Designing a minibinder against a pentapeptide repeat protein

The target was a pentapeptide repeat-containing protein from Pseudomonadota.

Target sequence: MTQHTIEPLTGRDVDRNVMQALIEQAAGTPLSFQDCDFQNADFSRLDLRGFQFIACAIADASFQGANLADSQWLRCRGGQASFASADASDAVFQNCDLNNANWRRARLASARFQGCKLTGSDFDGIAYLGWSLEECLLVGALLRGVSFRKSDIVQLDFSDADLSGSDFRDTVFQGGSLRNATLKNVRFEGADLREVDLSGIDLTAAARLAGATISKTQAAALLAELRISVV

Starting binder: GDEEEFRELLRWFDEFVRRGGIDDLRRYLEKAARISPHDEEDVRRDIKNYLLAAYKMKKGKTPSKRVFDAFFEAVYDITVELL

Computed backbone of the complex, before any changes:
């Protein structure tokens, strides 16, 4: 078996023309980049399958419509990057700053996000079968109509997120937050919410928690927000 | 135009502060520091991204990058002082 060691291209400033030349030179071999600057670059519709990005700056870069299947992203800084309509199936994002990123209509089937900042990211219209997120900040993210049914929700901070129409039935929350989240038409039947921060949710529609489990401490805290004393 | 959008951002920021947004930002920064190294530039980026996300969620729109960057430069020092 021939060992294929991906030798990273290091410390490069890469725009679209440079990237296209590198792709041509690689003749189908996935490239690896370390400590490279891709800020503001247009990589839309490029074939970047299996590419590796380590500690790269990708803020304001566009991967719109790109093929990112099987790509790997470690410690990248990508505020306001666009992944709209990209195919990121089986992609892995680890310890990345992807704040305010545009994921609209992206394919995220079997994608993994571990320890990522996804604050303000837009996930509207994604295909997400088999995706997973763990230990992520999703503060203020748009996650309408997404199903997490039957999953463990491990340290996901959905504070201020729009979760309208999402499905959390039969989930177990292991830490994390739903503080001030928008929960319109969210299903929680069978959910174990005892470890999640529920402060600031709109209790005027208390049926939204129908079928869920909360602790006595959580119940008292929620009622106190309505200025109801619990003794 | 740019001038009107800038003023809208400043009005939003004033209301954000009055509604306790700095306490929420402080909590967020504590969580963000646990995920990645927390030098001064990391904190500045986290603040900027949080304010952008909070504005977008409240107003339902994304401000132009040029105007938001100018707004952020205008409010960064006071934001840090309030933290």
């Amino acid at each position: 078996m021939t060992q294929h060691t991906i030798e990273p291209l290091t410390g490069r400033d890469v725009d679209r023309n440079v990237m296209q030349a590198l792709i041509e030179q690689a003749a189908g071999t996935p490239l690896s980049f370390q400590d490279c600057d891709f800020q503001n670059a247009d990589f839309s519709r490029l074939d970047l399958r299996g590419f590796q990005f380590i500690a790269c700056a990708i803020a304001d870069a566009s991967f719109q419509g790109a093929n990112l299947a099987d790509s790997q992203w470690l410690r990248c800084r990508g505020g306001q990057a666009s992944f709209a309509s990209a195919d990121a199936s089986d992609a892995v994002f680890q310890n990345c700053d992807l704040n305010n990123a545009n994921w609209r209509r992206a394919r995220l089937a079997s994608a993994r996000f571990q320890g990522c900042k996804l604050t303000g990211s837009d996930f509207d219209g994604i295909a997400y079968l088999g995706w997973s997120l763990e230990e992520c900040l999703l503060v203020g993210a748009l996650l309408r109509g997404v199903s997490f049914r039957k999953s463990d929700i491990v340290q996901l901070d959905f504070s201020d997120a729009d979760l309208s129409g999402s499905d959390f039935r039969d989930t177990v929350f292991q830490g994390g937050s739903l503080r001030n989240a928008t929960l319109k038409n969210v299903r929680f039947e069978g959910a174990d919410l005892r470890e999640v921060d529920l402060s600031g949710i709109d209790l005027t529609a208390a049926a939204r928690l129908a079928g869920a489990t909360i602790s006595k401490t959580q119940a008292a805290a929620l009622l106190a927000e309505l200025r109801i004393s619990v003794v | 135009g740019d001038e009107e959008e800038f003023r809208e951002l400043l009005r939003w920021f004033d209301e954000f502060v009055r509604r306790g947004g700095i306490d929420d930002l402080r909590r967020y920064l504590e969580k963000a520091a646990r995920i990645s190294p927390h030098d001064e530039e990391d904190v500045r980026r986290d603040i900027k991204n949080y304010l952008l996300a909070a504005y977008k969620m409240k107003k339902g729109k994304t401000p132009s990058k040029r105007v938001f960057d100018a707004f952020f430069e205008a409010v960064y020092d006071i934001t840090v002082e309030l933290l």

All structures and binding effects described here were predicted by a model, and none is an experimental finding.

Design 1. We began with R45K in the binder's third helix, where the arginine lay near a like charge, the target's R77. The replacement was predicted to be tolerated, with no clear gain. Lysine found no steady partner and kept the positive charge, which may be why little changed. The starting binder remained the incumbent, our best design so far.

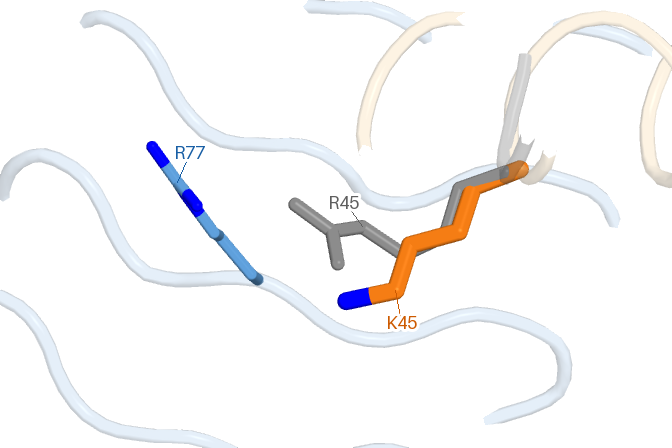
R45K is shown near the target's R77, with the old side chain in gray, the new one in orange and the target in blue. Dashes in these pictures mark polar contacts in a single prediction; only those that persist from model to model count as bonds in the text.

Design 2. A53L enlarged a third-helix residue that rested against the target's T119. The modelled interface deteriorated, and the alanine stayed. Leucine met the target's V139 and G140 instead, while binder residues I35 and S36 lost contact with the target's K117. The bulkier side chain probably shifted how the binder sat.

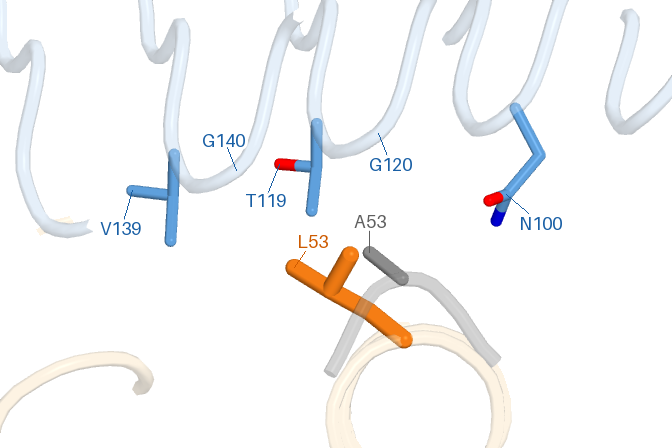
A53L is shown with the target's N100, T119, G120, V139 and G140.

Design 3. N49G removed a third-helix side chain from a residue that touched the target's N99 and hydrogen-bonded to its N100. This was computed to be favorable and gave us a new incumbent. Glycine kept the backbone hydrogen bond to N100, and the binder's I35 moved from the target's K117 toward G115. Asparagine may have fitted awkwardly despite its bonding, though the contacts alone do not explain the gain.

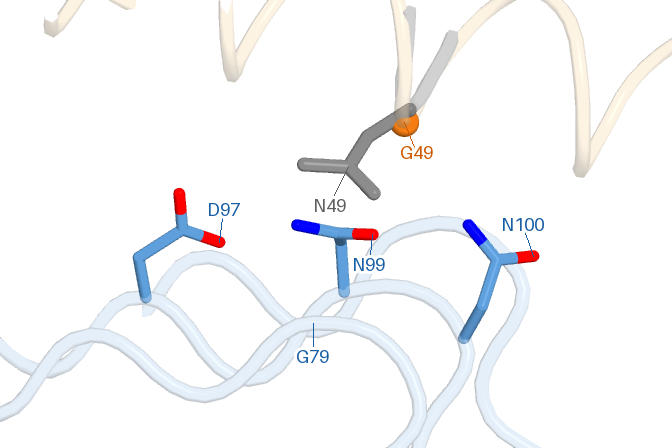
N49G is shown with the target's G79, D97, N99 and N100.

Design 4. K31R replaced a second-helix lysine that formed a salt bridge with the target's D157. The design was level with the incumbent by the score and was not adopted. Arginine made the same bridge, so either positive side chain seemed to serve.

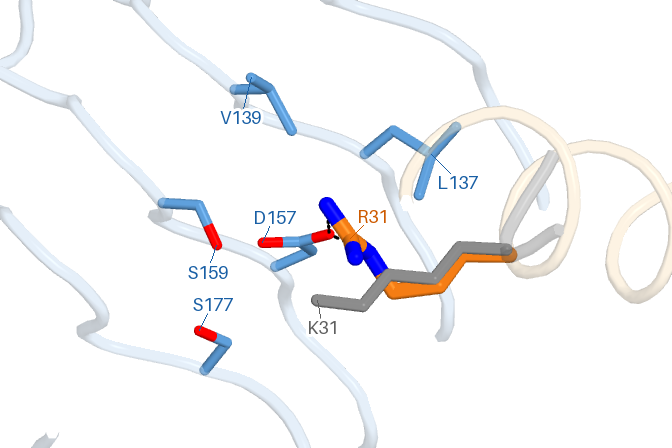
K31R is shown with the target's L137, V139, D157, S159 and S177.

Design 5. Next came Y28T, K31Q, D46H and K65Q together. The binder's Y28 had hydrogen-bonded to the target's T119 and lain across T119, L137 and V139, while K31, D46 and K65 formed salt bridges with the target's D157, K117 and D60, respectively. The combination was predicted to be severely damaging and was dropped. On the target, threonine reached only V139, glutamine 31 leaned on L137, histidine grazed L137, and glutamine 65 hydrogen-bonded to D60. Losing aromatic packing and charge pairs at once was the likely cost, but no single replacement could be blamed.

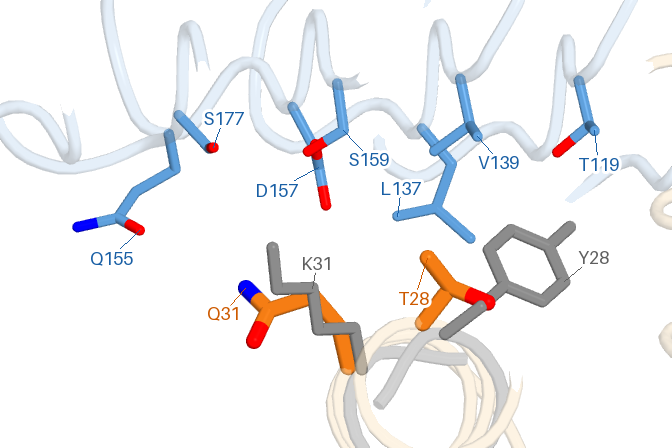
Y28T and K31Q are shown with target residues including T119, L137, V139 and D157.

Design 6. D42V altered a third-helix residue with no steady target contact. The modelled interface was about as good as before, and the incumbent stood. Valine only brushed the target's K117, probably burying too little surface to matter.

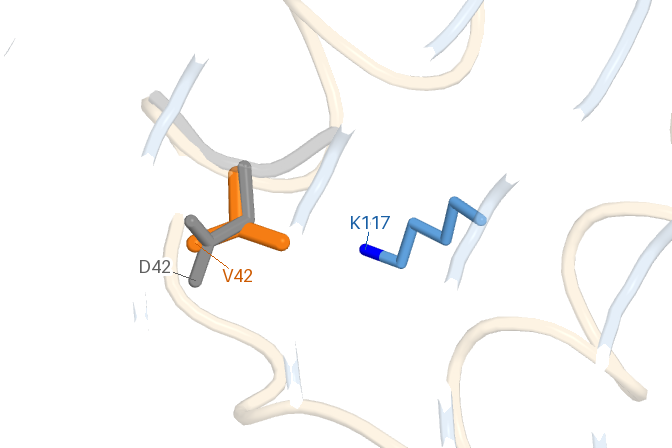
D42V is shown with the target's K117.

Design 7. F13Y added a hydroxyl to a first-helix residue that did not engage the target. It was computed to be neutral and was not kept. Tyrosine also stayed clear of the target, leaving the hydroxyl nothing to bind there.

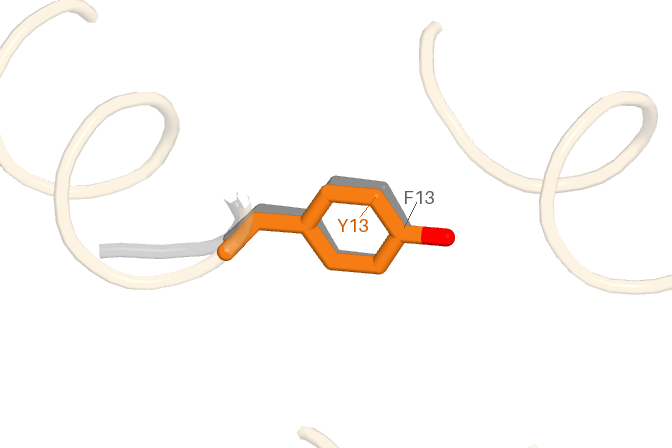
F13Y is shown with no target residue close enough to draw.

Design 8. Y50F took the hydroxyl off a third-helix ring lying against the target's V139. The score hardly moved, so tyrosine stayed. Phenylalanine preserved the contact, suggesting that the hydroxyl was dispensable beside this nonpolar residue.

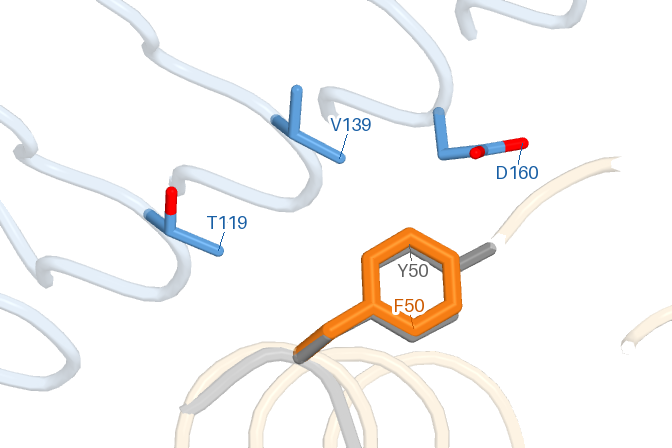
Y50F is shown with the target's T119, V139 and D160.

Design 9. This design combined I35V, S36F, G49A and K65Y. In that order, the old residues had touched the target's G115 and L137, grazed K117, made a backbone hydrogen bond to N100, and paired with D60. The set was predicted to be tolerated but did not displace the incumbent. Valine added contact with the target's C116 and K117, and phenylalanine spread over R77, N95, C96 and K117. Alanine kept the backbone bond and touched N99, while tyrosine traded D60 for Q80. Gains and losses may have cancelled; broader contact did not by itself mean better predicted binding.

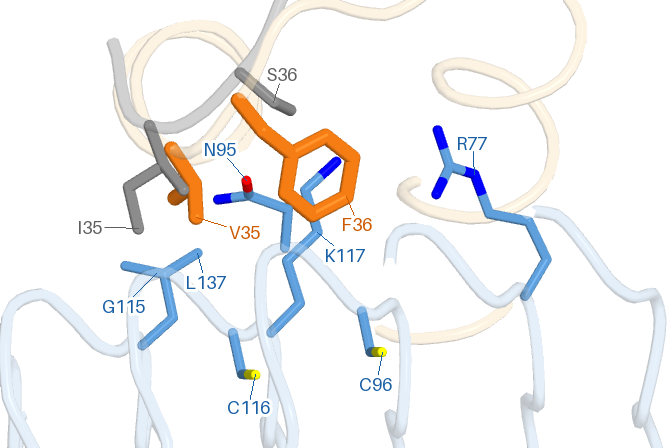
I35V and S36F are shown with the target's R77, N95, C96, G115, C116, K117 and L137.

Design 10. R7E, A54M, M57R and S64K arrived together. Of the old residues, only M57, in the third helix, had a steady partner, the target's G140. The design was superior by the score and became the incumbent, with all four replacements carried forward. Methionine 54 settled against the target's V139 and D160. Arginine 57 kept G140, touched D162, and hydrogen-bonded to T182 and the backbone of D160, while the binder's E7 and K64 made no steady contact. Added packing and a positive group beside an acidic patch plausibly explained the gain, although no replacement was tested alone.

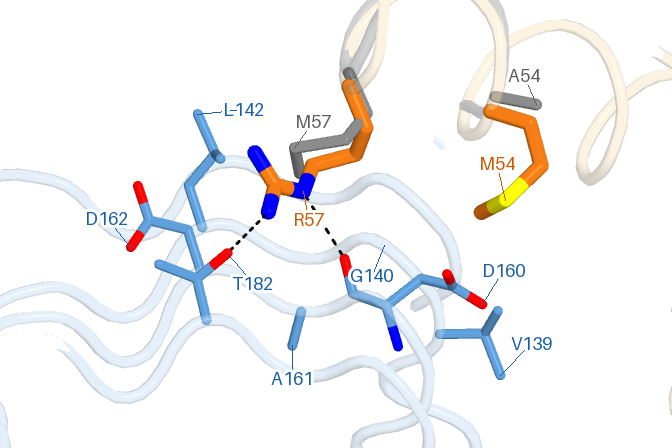
M57R and A54M are shown with target residues including V139, G140, D160, D162 and T182.

Design 11. The next set was H38S, R45I, L52A and A53I. The binder's H38 had grazed the target's K117, and R45 now lay against R77 and formed a salt bridge with D97. L52 had rested on the target's Q80 and N100, and A53 on T119. The modelled interface deteriorated sharply, and we kept the incumbent. Serine still grazed K117, but binder positions 45 and 52 lost their partners. Isoleucine 53 left T119 for the target's N100, G120 and G140, and the binder's G49 lost its backbone bond. Crowding at 53 would fit the earlier leucine result, though the lost contacts could also have contributed.

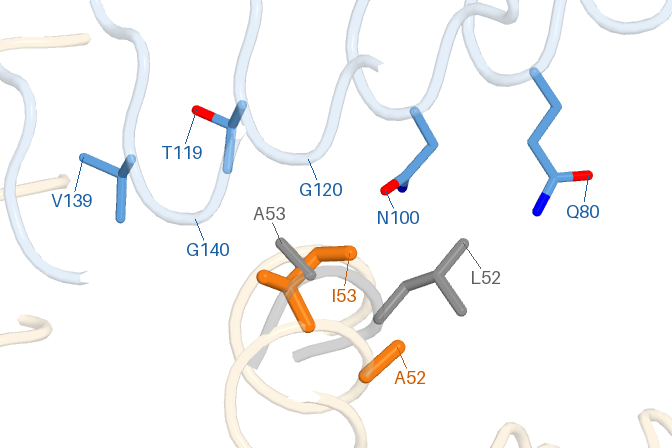
A53I and L52A are shown with the target's Q80, N100, T119, G120, V139 and G140.

Design 12. K31R returned on the current incumbent, whose lysine still paired with the target's D157. It was again computed to be neutral and was left out. Arginine retained the salt bridge, apparently offering nothing that lysine lacked.

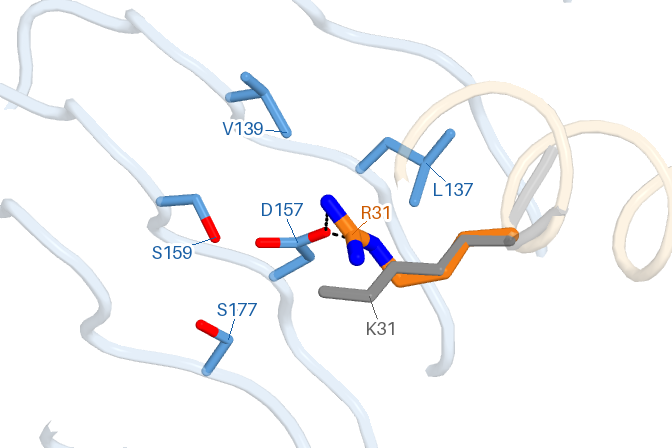
K31R is shown with the target's L137, V139, D157, S159 and S177.

Design 13. R27Q removed a second-helix positive charge close to the target's R179. The design was neither superior nor inferior by the score, and arginine stayed. Glutamine made no steady contact. Any repulsion it relieved was probably weak, perhaps because the binder's D24 already paired with R179.

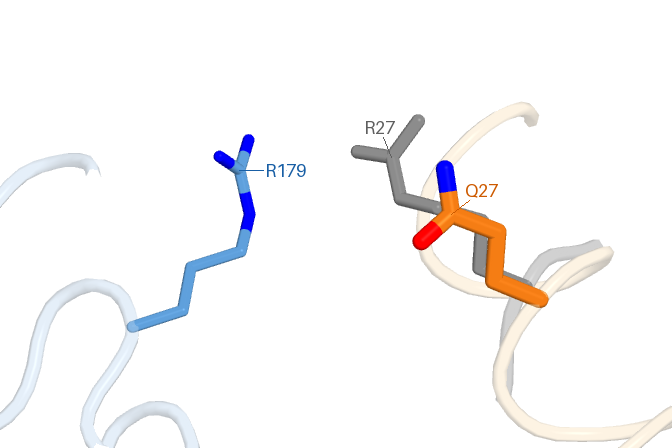
R27Q is shown with the target's R179.

Design 14. G49Y, L52N, R57N and K65N were tried together. On the target, the old residues had respectively engaged N100; Q80 and N100; G140, D160, D162 and T182; and D60. The combination was computed to be unfavorable and was discarded. Tyrosine covered the target's G79, Q80, N99 and N100 without the backbone bond, and asparagine 52 swapped packing for a hydrogen bond to N100. Asparagine 57 bonded to the backbone of G140 and D160 but missed D162 and T182, while asparagine 65 merely brushed Q80. The binder's A53 also left the target's T119. Bulk at 49 or shorter reach at 57 could have been responsible, but neither was isolated.

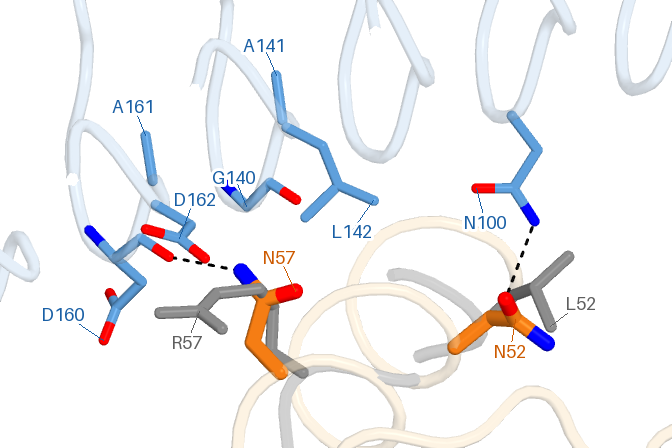
R57N and L52N are shown with target residues including N100, G140, D160 and D162.

Design 15. K65L replaced the fourth-helix lysine that formed a salt bridge with the target's D60. This was predicted to be tolerated, without enough benefit to be adopted. Leucine only skimmed the target's D60 and Q80, implying that the bridge contributed little, as often happens with charge pairs exposed to water.

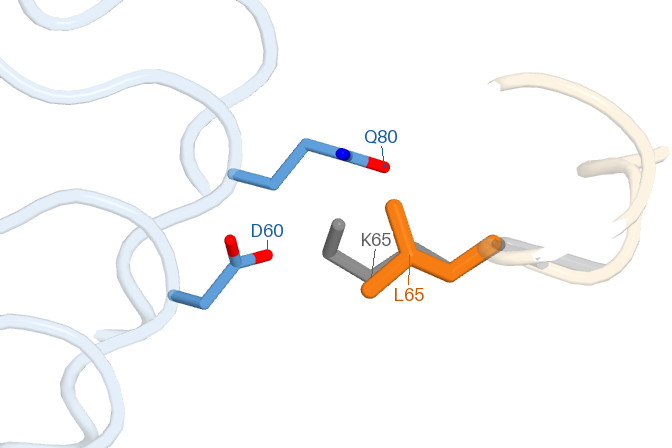
K65L is shown with the target's D60 and Q80.

Design 16. K65V put a shorter, branched side chain in place of the same lysine, again paired with the target's D60. The modelled interface held steady, and lysine remained. Valine made only glancing contact with the target's D60 and Q80, further suggesting a permissive position.

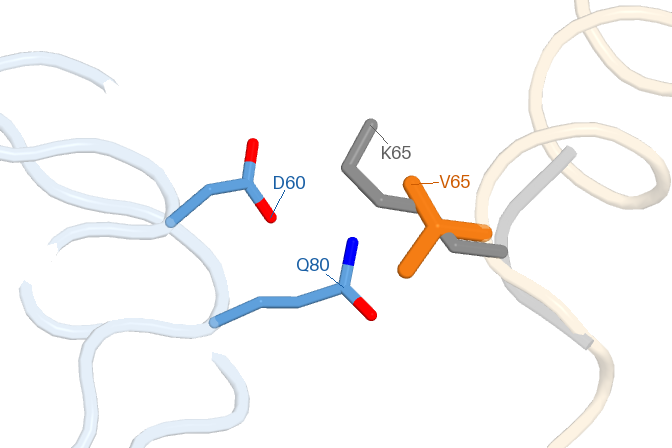
K65V is shown with the target's D60 and Q80.

Design 17. I35T introduced a polar group in the second helix, where isoleucine touched the target's G115 and L137. The result was computed to be neutral, leaving the incumbent in place. Threonine kept G115 and exchanged L137 for the target's C116 and K117, and the binder's D42 paired with the target's R77. These new contacts may have offset the loss.

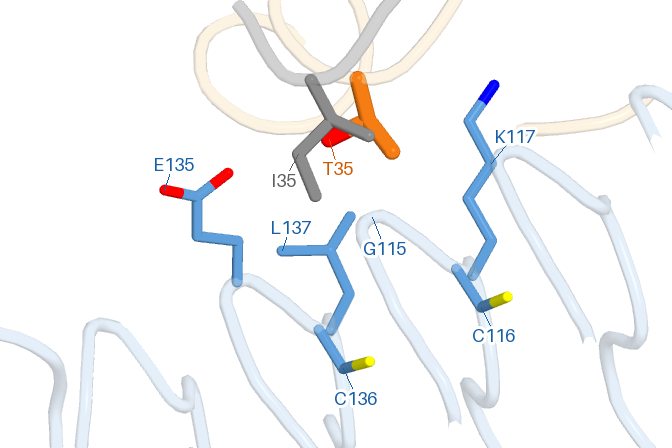
I35T is shown with target residues including G115, C116, K117 and L137.

The best overall was design 10, carrying R7E, N49G, A54M, M57R and S64K. It was far superior to the starting binder by the score, and its interface was predicted with confidence.

Final binder: GDEEEFEELLRWFDEFVRRGGIDDLRRYLEKAARISPHDEEDVRRDIKGYLLAMYKRKKGKTPKKRVFDAFFEAVYDITVELL

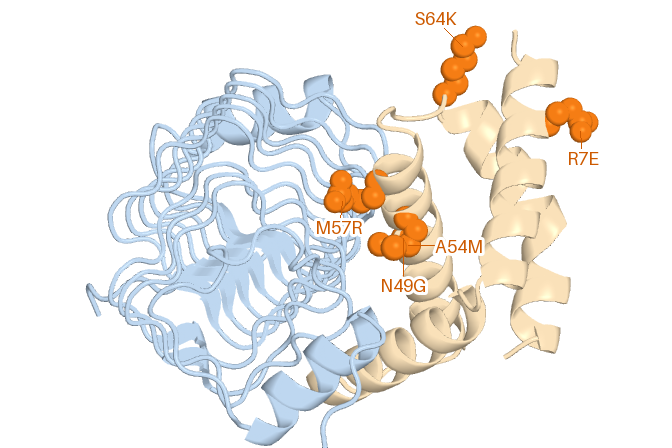
The final complex is shown with the target in pale blue, the binder in pale orange and side chains that differ from the start as orange spheres.

What does this target want from a binder? The predictions favor an interface carried by the second and third helices, with small residues at binder positions 49 and 53: glycine beside the target's N100 and alanine against T119. Around them, they favor aromatic rings at 28 and 50 over the target's V139, leucine at 52 against Q80 and N100, methionine at 54 against V139 and D160, and arginine at 57 reaching toward D160, D162 and T182. The evidence for 28, 52, 54 and 57 came only from grouped replacements.

The favored design also matched charges, with lysine at 31 (arginine did as well) facing the target's D157 and aspartate at 46 facing K117. Its D24 paired with the target's R179, and its K56 hydrogen-bonded to N100 and the backbone of G120, though neither binder residue was varied. Binder positions 27, 35, 42 and 65 accepted different chemistry with little predicted effect. The predictions argue against enlarging position 53, against stripping aromatic packing and salt bridges together, and, less firmly, against a large ring at 49.